A tyrosine on a β-strand marked the site examined here on a bacterial type II toxin-antitoxin system HicB family antitoxin. Beside the strand ran a helix rich in glutamate and aspartate.

Target sequence: MPRSTHFPVLIEQDKDGVYIVSCPMFQGCHSYGYTLEEAMENIREAIQACRDEMADISEASTKFIGLRDLELSL

The binder was an antibody Fv, for which no reliable pose was initially predicted.

Starting sequences: VH: EVQLVESGGSVVQPGRALRLSCAASGISIRRYRMYWVRQAPGKGLEWLGYISASGSKTYYADSVKGRFTISRDNSKNTLYLQMNSLRIEDTAVYYCAKLHPNFSSPEDSKYVWGQGTTVTVSS VL: QSVLTQPRSVSGSPGQSVTISCTGTSSDVRILKFASWYQQHPGKAPKFMIYDVSNRASGVPDRFSGSKSGNTASLIISGLQAEDEADYYCSSDLSSHTLVFGGGTQLTVL

A model of the two together, with the target as the first chain:
């Protein structure tokens, strides 16, 4: 079976309804879209560009473990 | 210092072809979408199209679709515009540019215009 | 023909403030979410002034500012100076694949 590589994508939507997307595996890897499909196309492009740049450097990237939603009292 | 320098503009007859180059220095263009924009004499700015960072996707304005081709060579840090079937209305100053903030870092938010190269299409 | 409409010209005296508007013809207020502004002196390439509606580009004086309300972005120039006489263009994307410029505004400093 072909191997695949997974990249976490954080998806947010601002008050104007614009989708804001980011990949925490790379510093500064963000994009946006006016539909979720558009935003996902754009972050895929950004990830590919970041990934290609890093292939020459190597490096131990951080391992993504997860996201947690913490509730704090006022 | 980040610079984009266009070249290849000249005077040509209608129906001919031209290839423009855009050499980048002080920035590696491999992470960025790159744009072509033109400005006809006495007119405003007109977006022509862009090419994705990898070069795998291109998008064009209707005014040039099918006649113009954007390409890039990331190893040479250079962007190209192939212009075929030139018309008198293609007479303009042609700019390359880094305009779209697809990556949201302080460095990626910087927008850069080239100096422009002049194309004149006349008989 | 542009989906972004700018006044053809505006004028002001040295020391005054002027506002240049950029209005989308679509009801989609998101079209100007990431509006940018460019200054162009005669015979020169455009100069990047404002991005993401209100952020000044590096080296741009703080008398230049940007804002947005509804479907209109604004470039505000306070303390107007003679060198501010130029053409000003707004831009934004119609989608993530299409960029558009306004028709441009000629600023005259009297």
């Amino acid at each position: 079976m072909p191997r695949s590589t997974h990249f976490p994508v954080l998806i947010e939507q601002d008050k104007d309804g614009v989708y804001i997307v980011s990949c925490p595996m790379f510093q500064g890897c963000h994009s946006y879209g006016y539909t979720l499909e558009e935003a996902m196309e754009n972050i895929r492009e950004a990830i590919q560009a970041c990934r290609d740049e890093m292939a020459d450097i190597s490096e131990a990237s951080t391992k993504f473990i997860g996201l947690r939603d913490l509730e704090l009292s006022l | 210092e980040v610079q984009l320098v266009e070249s290849g503009g000249s005077v040509v007859q209608p129906g001919r072809a031209l290839r423009l180059s855009c050499a980048a220095s002080g920035i590696s263009i491999r992470r960025y979408r790159m744009y072509w924009v033109r400005q006809a004499p006495g007119k405003g700015l007109e977006w022509l199209g862009y090419i994705s960072a990898s070069g795998s996707k291109t998008y064009y304005a209707d005014s040039v679709k099918g006649r113009f081709t954007i390409s890039r060579d990331n190893s040479k840090n250079t962007l190209y515009l192939q212009m075929n079937s030139l018309r008198i209305e293609d007479t303009a100053v042609y700019y390359c540019a880094k305009l779209h903030p697809n990556f949201s870092s302080p460095e990626d938010s910087k927008y850069v215009w080239g100096q422009g190269t002049t194309v004149t299409v006349s008989s | 023909q542009s989906v972004l409409t700018q006044p053809r010209s505006v004028s002001g005296s040295p020391g005054q403030s002027v506002t240049i508007s950029c209005t989308g013809t679509s009801s989609d207020v998101r079209i100007l979410k990431f509006a940018s502004w460019y200054q162009q002196h005669p015979g020169k390439a455009p100069k990047f002034m404002i991005y993401d509606v209100s952020n000044r580009a590096s080296g741009v004086p703080d008398r230049f500012s940007g804002s947005k309300s509804g479907n209109t972005a604004s470039l505000i120039i306070s303390g107007l100076q003679a060198e501010d006489e130029a053409d000003y263009y707004c831009s934004s994307d119609l989608s993530s694949h299409t960029l558009v410029f306004g028709g441009g505004t000629q600023l005259t400093v009297l």

Residues are numbered sequentially along each chain, not by an antibody convention. Each round introduced changes into the best design so far, called the reference. All structures and outcomes were computed rather than measured, with the effect of each change inferred from a model's assessment of the predicted interface.

## Round 1

Heavy-chain R30K/S104Y left predicted affinity about the same. The first change kept a positive charge in CDR-H1 and the second added an aromatic ring to CDR-H3, but the model still could not place the antibody reliably. The starting design remained the reference.

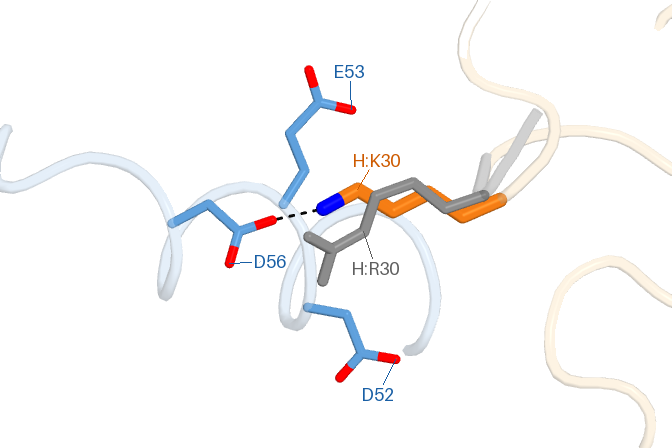
Heavy-chain R30K is shown with target D52, E53 and D56, with the old side chain in gray, the new one in orange and target residues in blue. Throughout, dashed lines are the polar contacts of just the one model drawn; a bond that most other predictions lack is treated as absent in the text.

## Round 2

Heavy-chain S52G/S104Y with light-chain R30K/L94G was predicted to bind about as well as the reference. A pose did emerge: heavy-chain Y104 lay against target G28, light-chain K30 met target Y34, and heavy-chain G52 grazed target E45, while light-chain G94 had no consistent partner. These contacts brought no evident advantage, and the changes were dropped.

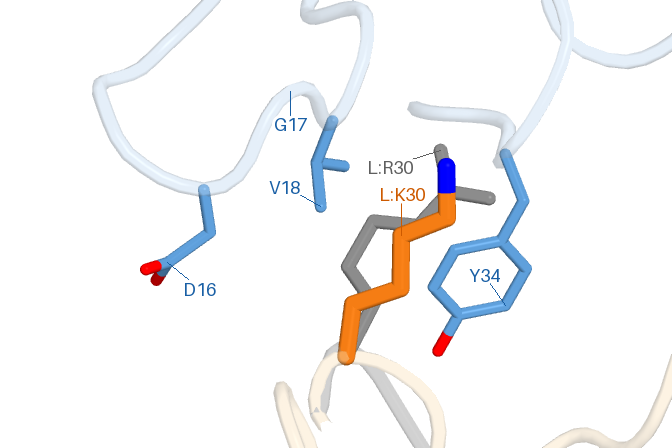
Light-chain R30K is shown with target D16, G17, V18 and Y34.

## Round 3

Heavy-chain N102P with light-chain S96T was predicted to bind better and became the reference. Unlike the starting design, it had a defined pose. Heavy-chain P102, in CDR-H3, rested on target Y32, the strand tyrosine, and their backbones formed a hydrogen bond. Light-chain T96, in CDR-L3, packed against target Y32, Y34 and E38 and hydrogen-bonded to E38 and N42.

Proline restricts the backbone and may have held its loop in a shape suited to the strand. Threonine keeps serine's hydroxyl while adding a methyl group, plausibly useful where aromatic and polar residues meet. Neither change was tested alone.

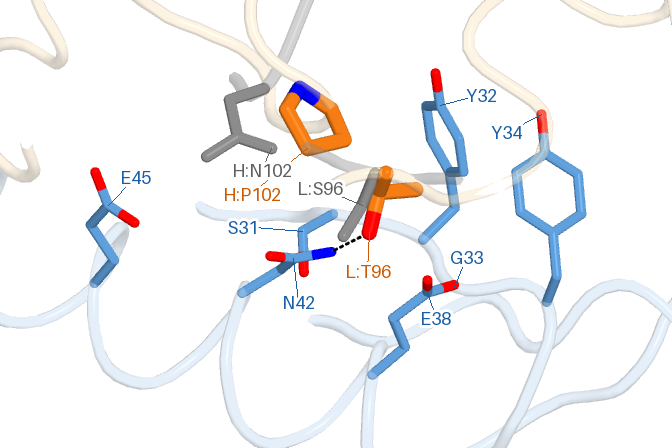
Light-chain S96T and heavy-chain N102P are shown with target residues including Y32, Y34, E38 and N42.

## Round 4

With heavy-chain R31K/F103Y, predicted affinity was essentially unchanged. Heavy-chain R31 had leaned on target E53, whereas lysine formed a salt bridge with it and touched D52. In CDR-H3, tyrosine kept phenylalanine's packing against target S31, E45 and A46, adding contact with N42 and a hydrogen bond to E45. However, heavy-chain E107 came near target E53, and repulsion may have offset these gains. Neither change was kept.

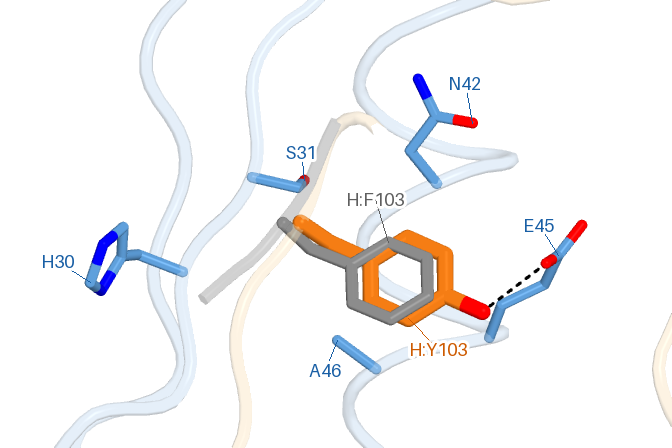
Heavy-chain F103Y is shown with target S31, N42, E45 and A46.

## Round 5

Heavy-chain S52R/F103Y was predicted to bind more weakly and was discarded. Heavy-chain S52, in CDR-H2, had only brushed target E45, and the variant had no dependable pose. Since F103Y had been tolerated in round 4, suspicion fell on the arginine, perhaps too bulky here despite its complementary charge.

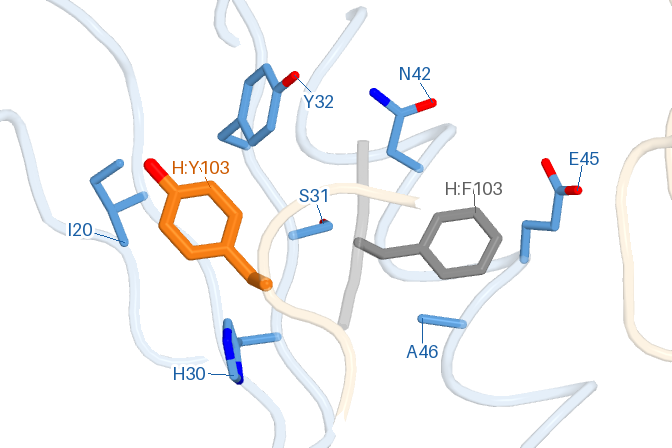
Heavy-chain F103Y is overlaid on the reference pose, with target S31, Y32, E45 and A46.

## Round 6

Heavy-chain S52H/F103H/S104V with light-chain D93V decreased predicted affinity. In the heavy chain, H52 pressed against target E45, H103 lost contact with that glutamate, and V104 preserved serine's backbone hydrogen bond to target H30. Light-chain D93 had packed against and hydrogen-bonded to target Y32 and Y34, but valine, lacking a polar side chain, made only a backbone bond to Y34.

Heavy-chain P102 also lost its backbone bond to target Y32. A looser hold on the tyrosines may have outweighed new bonds from heavy-chain K57 and Y59 to target E41. The reference stood.

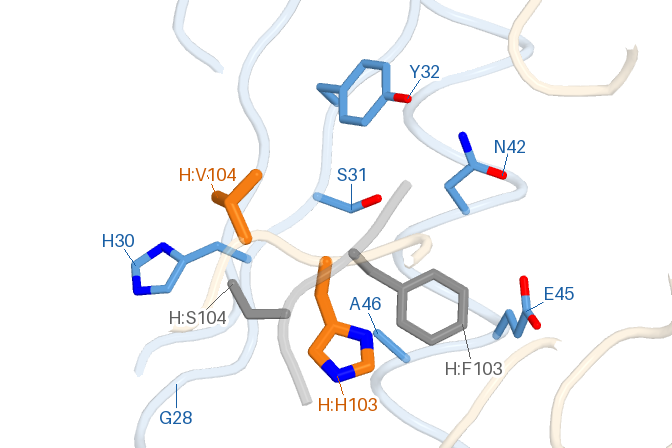
Heavy-chain F103H/S104V is shown with target H30, S31, E45 and A46.

## Round 7

Heavy-chain S52L with light-chain F34L was far less likely to bind, by the model, and was set aside. Light-chain F34, in CDR-L1, had covered target V18, Y32 and Y34. Leucine may have matched this patch less well than a flat ring, but without a reliable pose or separate tests, the two changes could not be disentangled.

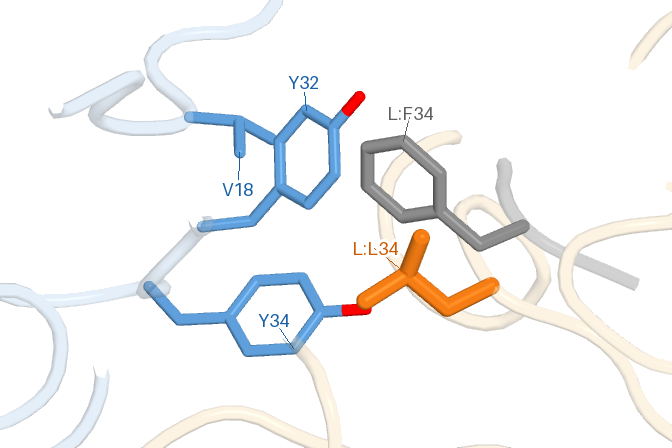
Light-chain F34L is shown with target V18, Y32 and Y34.

## Round 8

For heavy-chain S52D with light-chain F34Y/D93E/L94W, predicted affinity fell sharply, and the reference was retained. No clear pose remained. The aspartate may have been repelled by target E45, while the light-chain changes all enlarged side chains near target Y34 and could have crowded it.

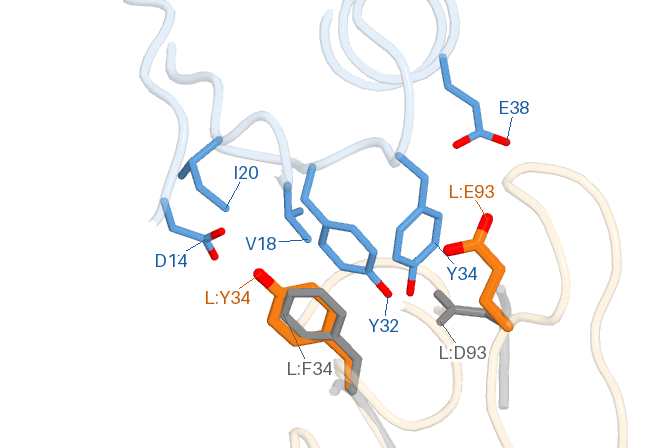
Light-chain F34Y/D93E is overlaid on the reference pose, with target V18, Y32, Y34 and E38.

## Round 9

Heavy-chain R33P with light-chain R30E was predicted to bind worse and was not kept. Heavy-chain R33 had formed a salt bridge with target E45 and a hydrogen bond with N42, which proline's side chain cannot do. Light-chain R30 had lain along target D16, V18 and Y34, where glutamate would face a like charge. Either change could explain why the pose became uncertain.

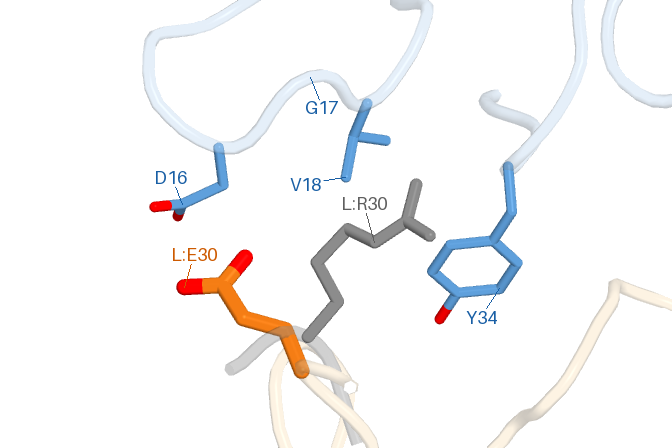
Light-chain R30E is overlaid on the reference pose, with target D16, G17, V18 and Y34.

## Round 10

Heavy-chain R30Y/R31Y/S52R with light-chain K33R lowered predicted affinity, leaving the reference in place. The variant could not be positioned with confidence. Tyrosine could not replace the salt bridges from heavy-chain R30 to target D52 and D56, and S52R was already suspect. Light-chain K33R at least preserved the charge that had paired with target D14 and D16.

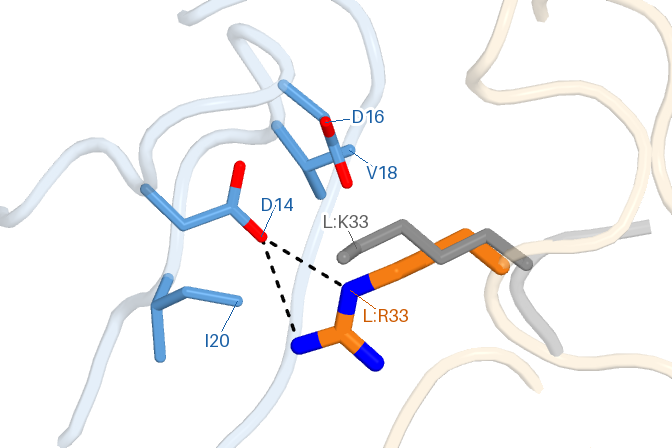
Light-chain K33R is shown with target D14, D16, V18 and I20.

## Round 11

Heavy-chain R30N/S104A with light-chain F34R/D93T was less likely to bind, by the model, and was rejected. The heavy chain lost a charge facing target D52 and D56 and a hydroxyl near target H30. The light chain lost a ring and a carboxylate that had engaged target Y32 and Y34. With no trustworthy pose, the decisive loss was unclear.

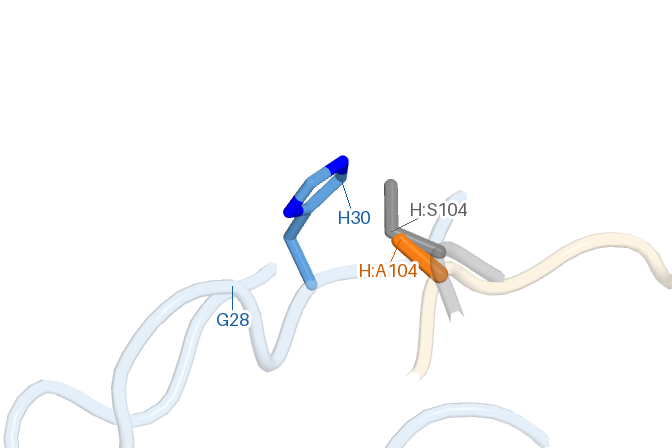
Heavy-chain S104A is shown with target G28 and H30.

## Round 12

Heavy-chain S52Y/F103V with light-chain F34L/T96N was predicted to bind more weakly and was dropped. The antibody shifted, with heavy-chain Y52 hydrogen-bonding to target E41 and heavy-chain V103 settling against target A46 and C50. Light-chain L34 retained only target Y32, and light-chain N96 scarcely reached target E38. The backbone bonds from CDR-H3 to target H30 and Y32 disappeared, suggesting that new helix contacts were a poor exchange for strand pairing.

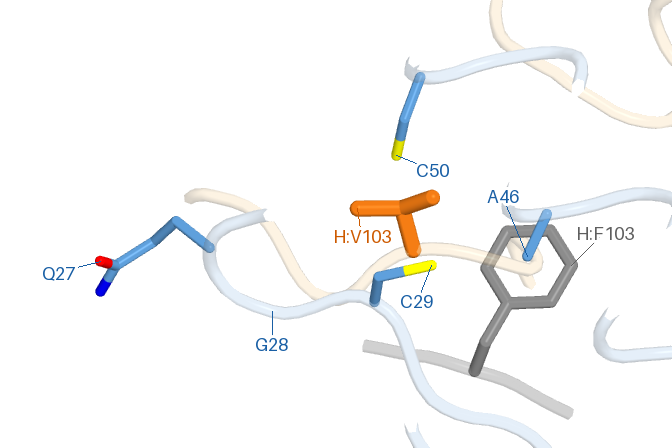
Heavy-chain F103V is shown with target G28, C29, A46 and C50, with the reference overlaid on the new pose.

## Round 13

Heavy-chain R30Q/R31Y/K57R with light-chain F34L produced a large decrease in predicted affinity and was discarded. No firm pose was found. K57R conserved a charge at the fringe of target E41, so the likelier causes were the loss of the CDR-H1 arginines facing target D52, E53 and D56, or of the light-chain ring.

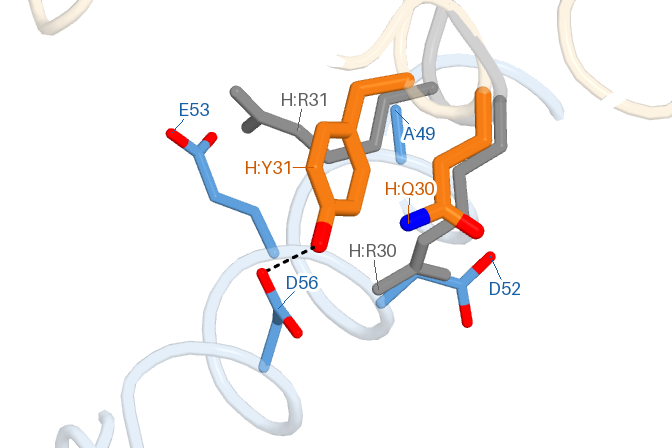
Heavy-chain R30Q/R31Y is shown with target A49, D52, E53 and D56.

## Round 14

Heavy-chain S104D with light-chain F34L/L94F/H97T was predicted to bind far worse, and the reference stood. Aspartate put a charge where CDR-H3 had paired with target H30, phenylalanine added bulk near target Y34, and threonine replaced a histidine that had hydrogen-bonded to target E41. The pose was too uncertain to assign a cause, although every variant carrying light-chain F34L had lost ground.

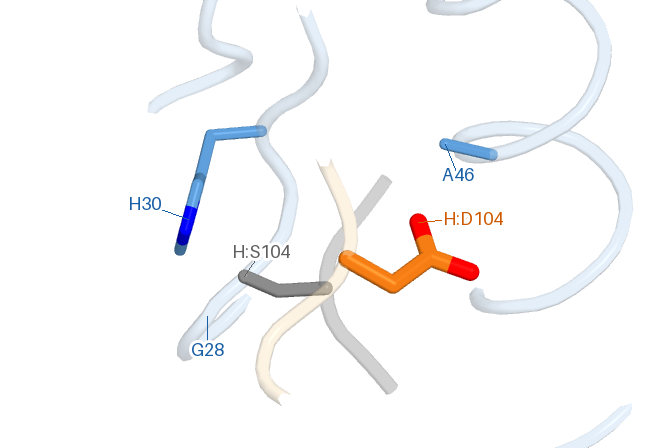
Heavy-chain S104D is overlaid on the reference pose, with target G28, H30 and A46.

## Round 15

Heavy-chain S54Y/S105T with light-chain F34Y/D93E increased predicted affinity and became the reference. Neither heavy-chain serine had made a consistent contact. Now heavy-chain Y54 lay across target Q48, A49 and D52, hydrogen-bonding to D52, while heavy-chain T105 met target A46 and C50 and hydrogen-bonded to E53. Light-chain E93 preserved aspartate's bonds to target Y32 and Y34, whereas light-chain Y34 touched only target Y32. Elsewhere, heavy-chain K57 gained a salt bridge to target E41, and heavy-chain R30 lost one to target D56.

Broader coverage of the helix plausibly explained the gain, though no change was isolated. Both light-chain changes had also appeared in round 8, which shifted suspicion there toward heavy-chain S52D or light-chain L94W.

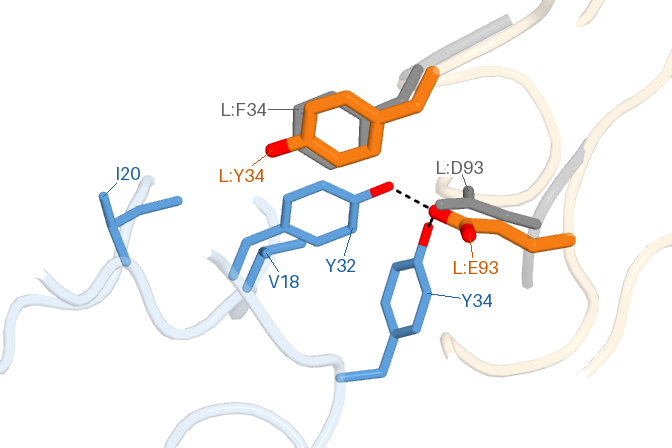
Light-chain F34Y/D93E is shown with target V18, I20, Y32 and Y34.

## Round 16

Heavy-chain Y54L with light-chain T96S was predicted to bind much more weakly and was not adopted. Leucine still met target Q48 and A49 and now contacted E45, but no longer reached D52. Serine kept threonine's hydrogen bonds but lost its packing against target E38. The pose moved, rearranging the CDR-H1 salt bridges and breaking the bond from heavy-chain R33 to target N42. The tyrosine, the threonine methyl or both may therefore have helped to seat the antibody.

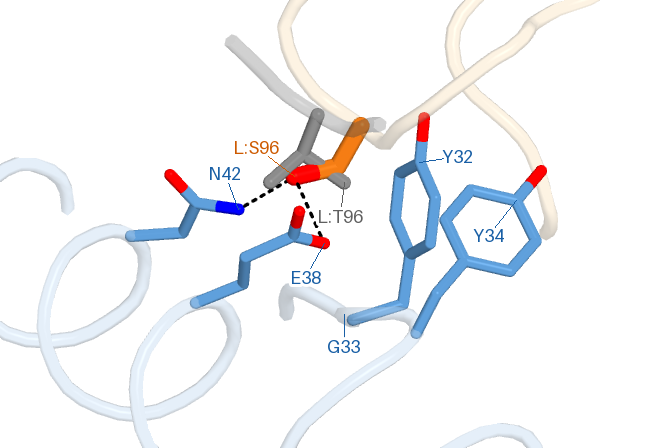
Light-chain T96S is shown with target Y32, Y34, E38 and N42.

## Round 17

Heavy-chain F103Y with light-chain H97R was predicted to bind more tightly, and both changes were kept. Where histidine had hydrogen-bonded to target E41, the longer, positively charged arginine formed salt bridges with E37 and E41 and rested against E38. Heavy-chain Y103 again added contact with target N42 and a hydrogen bond to E45. Because those additions had brought no net gain in round 4, the arginine seemed the likelier contributor, although it was never tested alone.

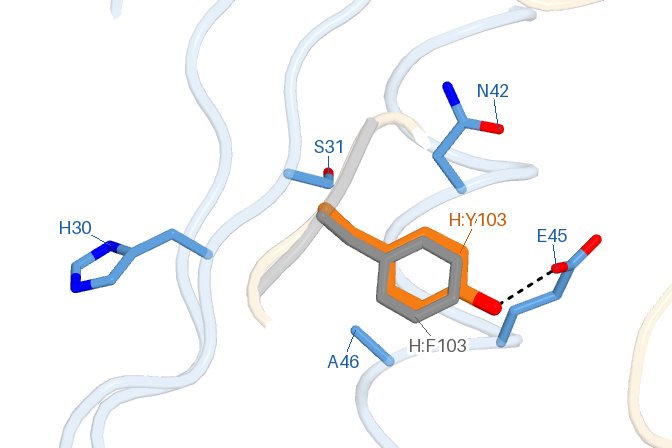
Heavy-chain F103Y is shown with target H30, S31, N42, E45 and A46.

## The resulting design

The round 17 design was the best overall, carrying heavy-chain S54Y/N102P/F103Y/S105T and light-chain F34Y/D93E/S96T/H97R. It was predicted to bind far better than the start, with moderate confidence in the modelled interface.

Final sequences: VH: EVQLVESGGSVVQPGRALRLSCAASGISIRRYRMYWVRQAPGKGLEWLGYISAYGSKTYYADSVKGRFTISRDNSKNTLYLQMNSLRIEDTAVYYCAKLHPPYSTPEDSKYVWGQGTTVTVSS VL: QSVLTQPRSVSGSPGQSVTISCTGTSSDVRILKYASWYQQHPGKAPKFMIYDVSNRASGVPDRFSGSKSGNTASLIISGLQAEDEADYYCSSELSTRTLVFGGGTQLTVL

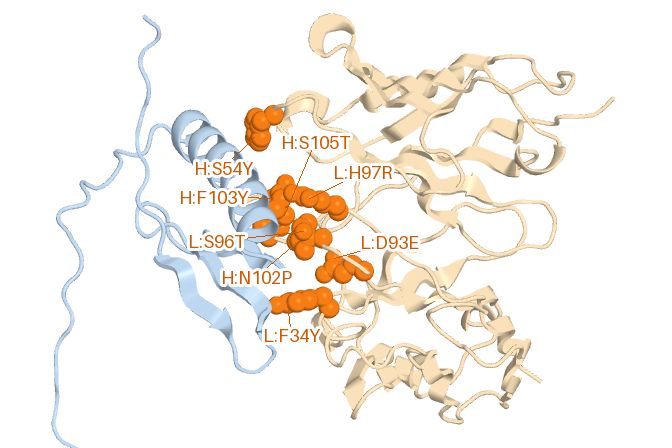
The final complex is shown with the target in pale blue, the binder in pale orange and side chains that differ from the start as orange spheres.

Along the target strand, the predictions favored backbone pairing from heavy-chain P102 and S104 to target Y32 and H30, with phenylalanine or tyrosine at heavy-chain 103 spanning strand and helix. Around target Y32 and Y34, they favored an aromatic ring at light-chain 34, a carboxylate at light-chain 93 and threonine at light-chain 96. On the helix, they favored tyrosine at heavy-chain 54; the contacts of heavy-chain T105 did not persist in the final model.

The acidic surroundings were best matched by positive side chains. Heavy-chain R30 and R31 faced the target's D52 and D56 patch, heavy-chain R33 paired with target E45, heavy-chain K57 and light-chain R97 shared target E41, and light-chain K33 bridged target D14 and D16.

Since changes always came in groups, the cautions remained inferences. The predictions disfavored removing these positive charges, placing a larger or acidic residue at heavy-chain 52, giving up the ring at light-chain 34, and disturbing the backbone pairing between CDR-H3 and the target strand.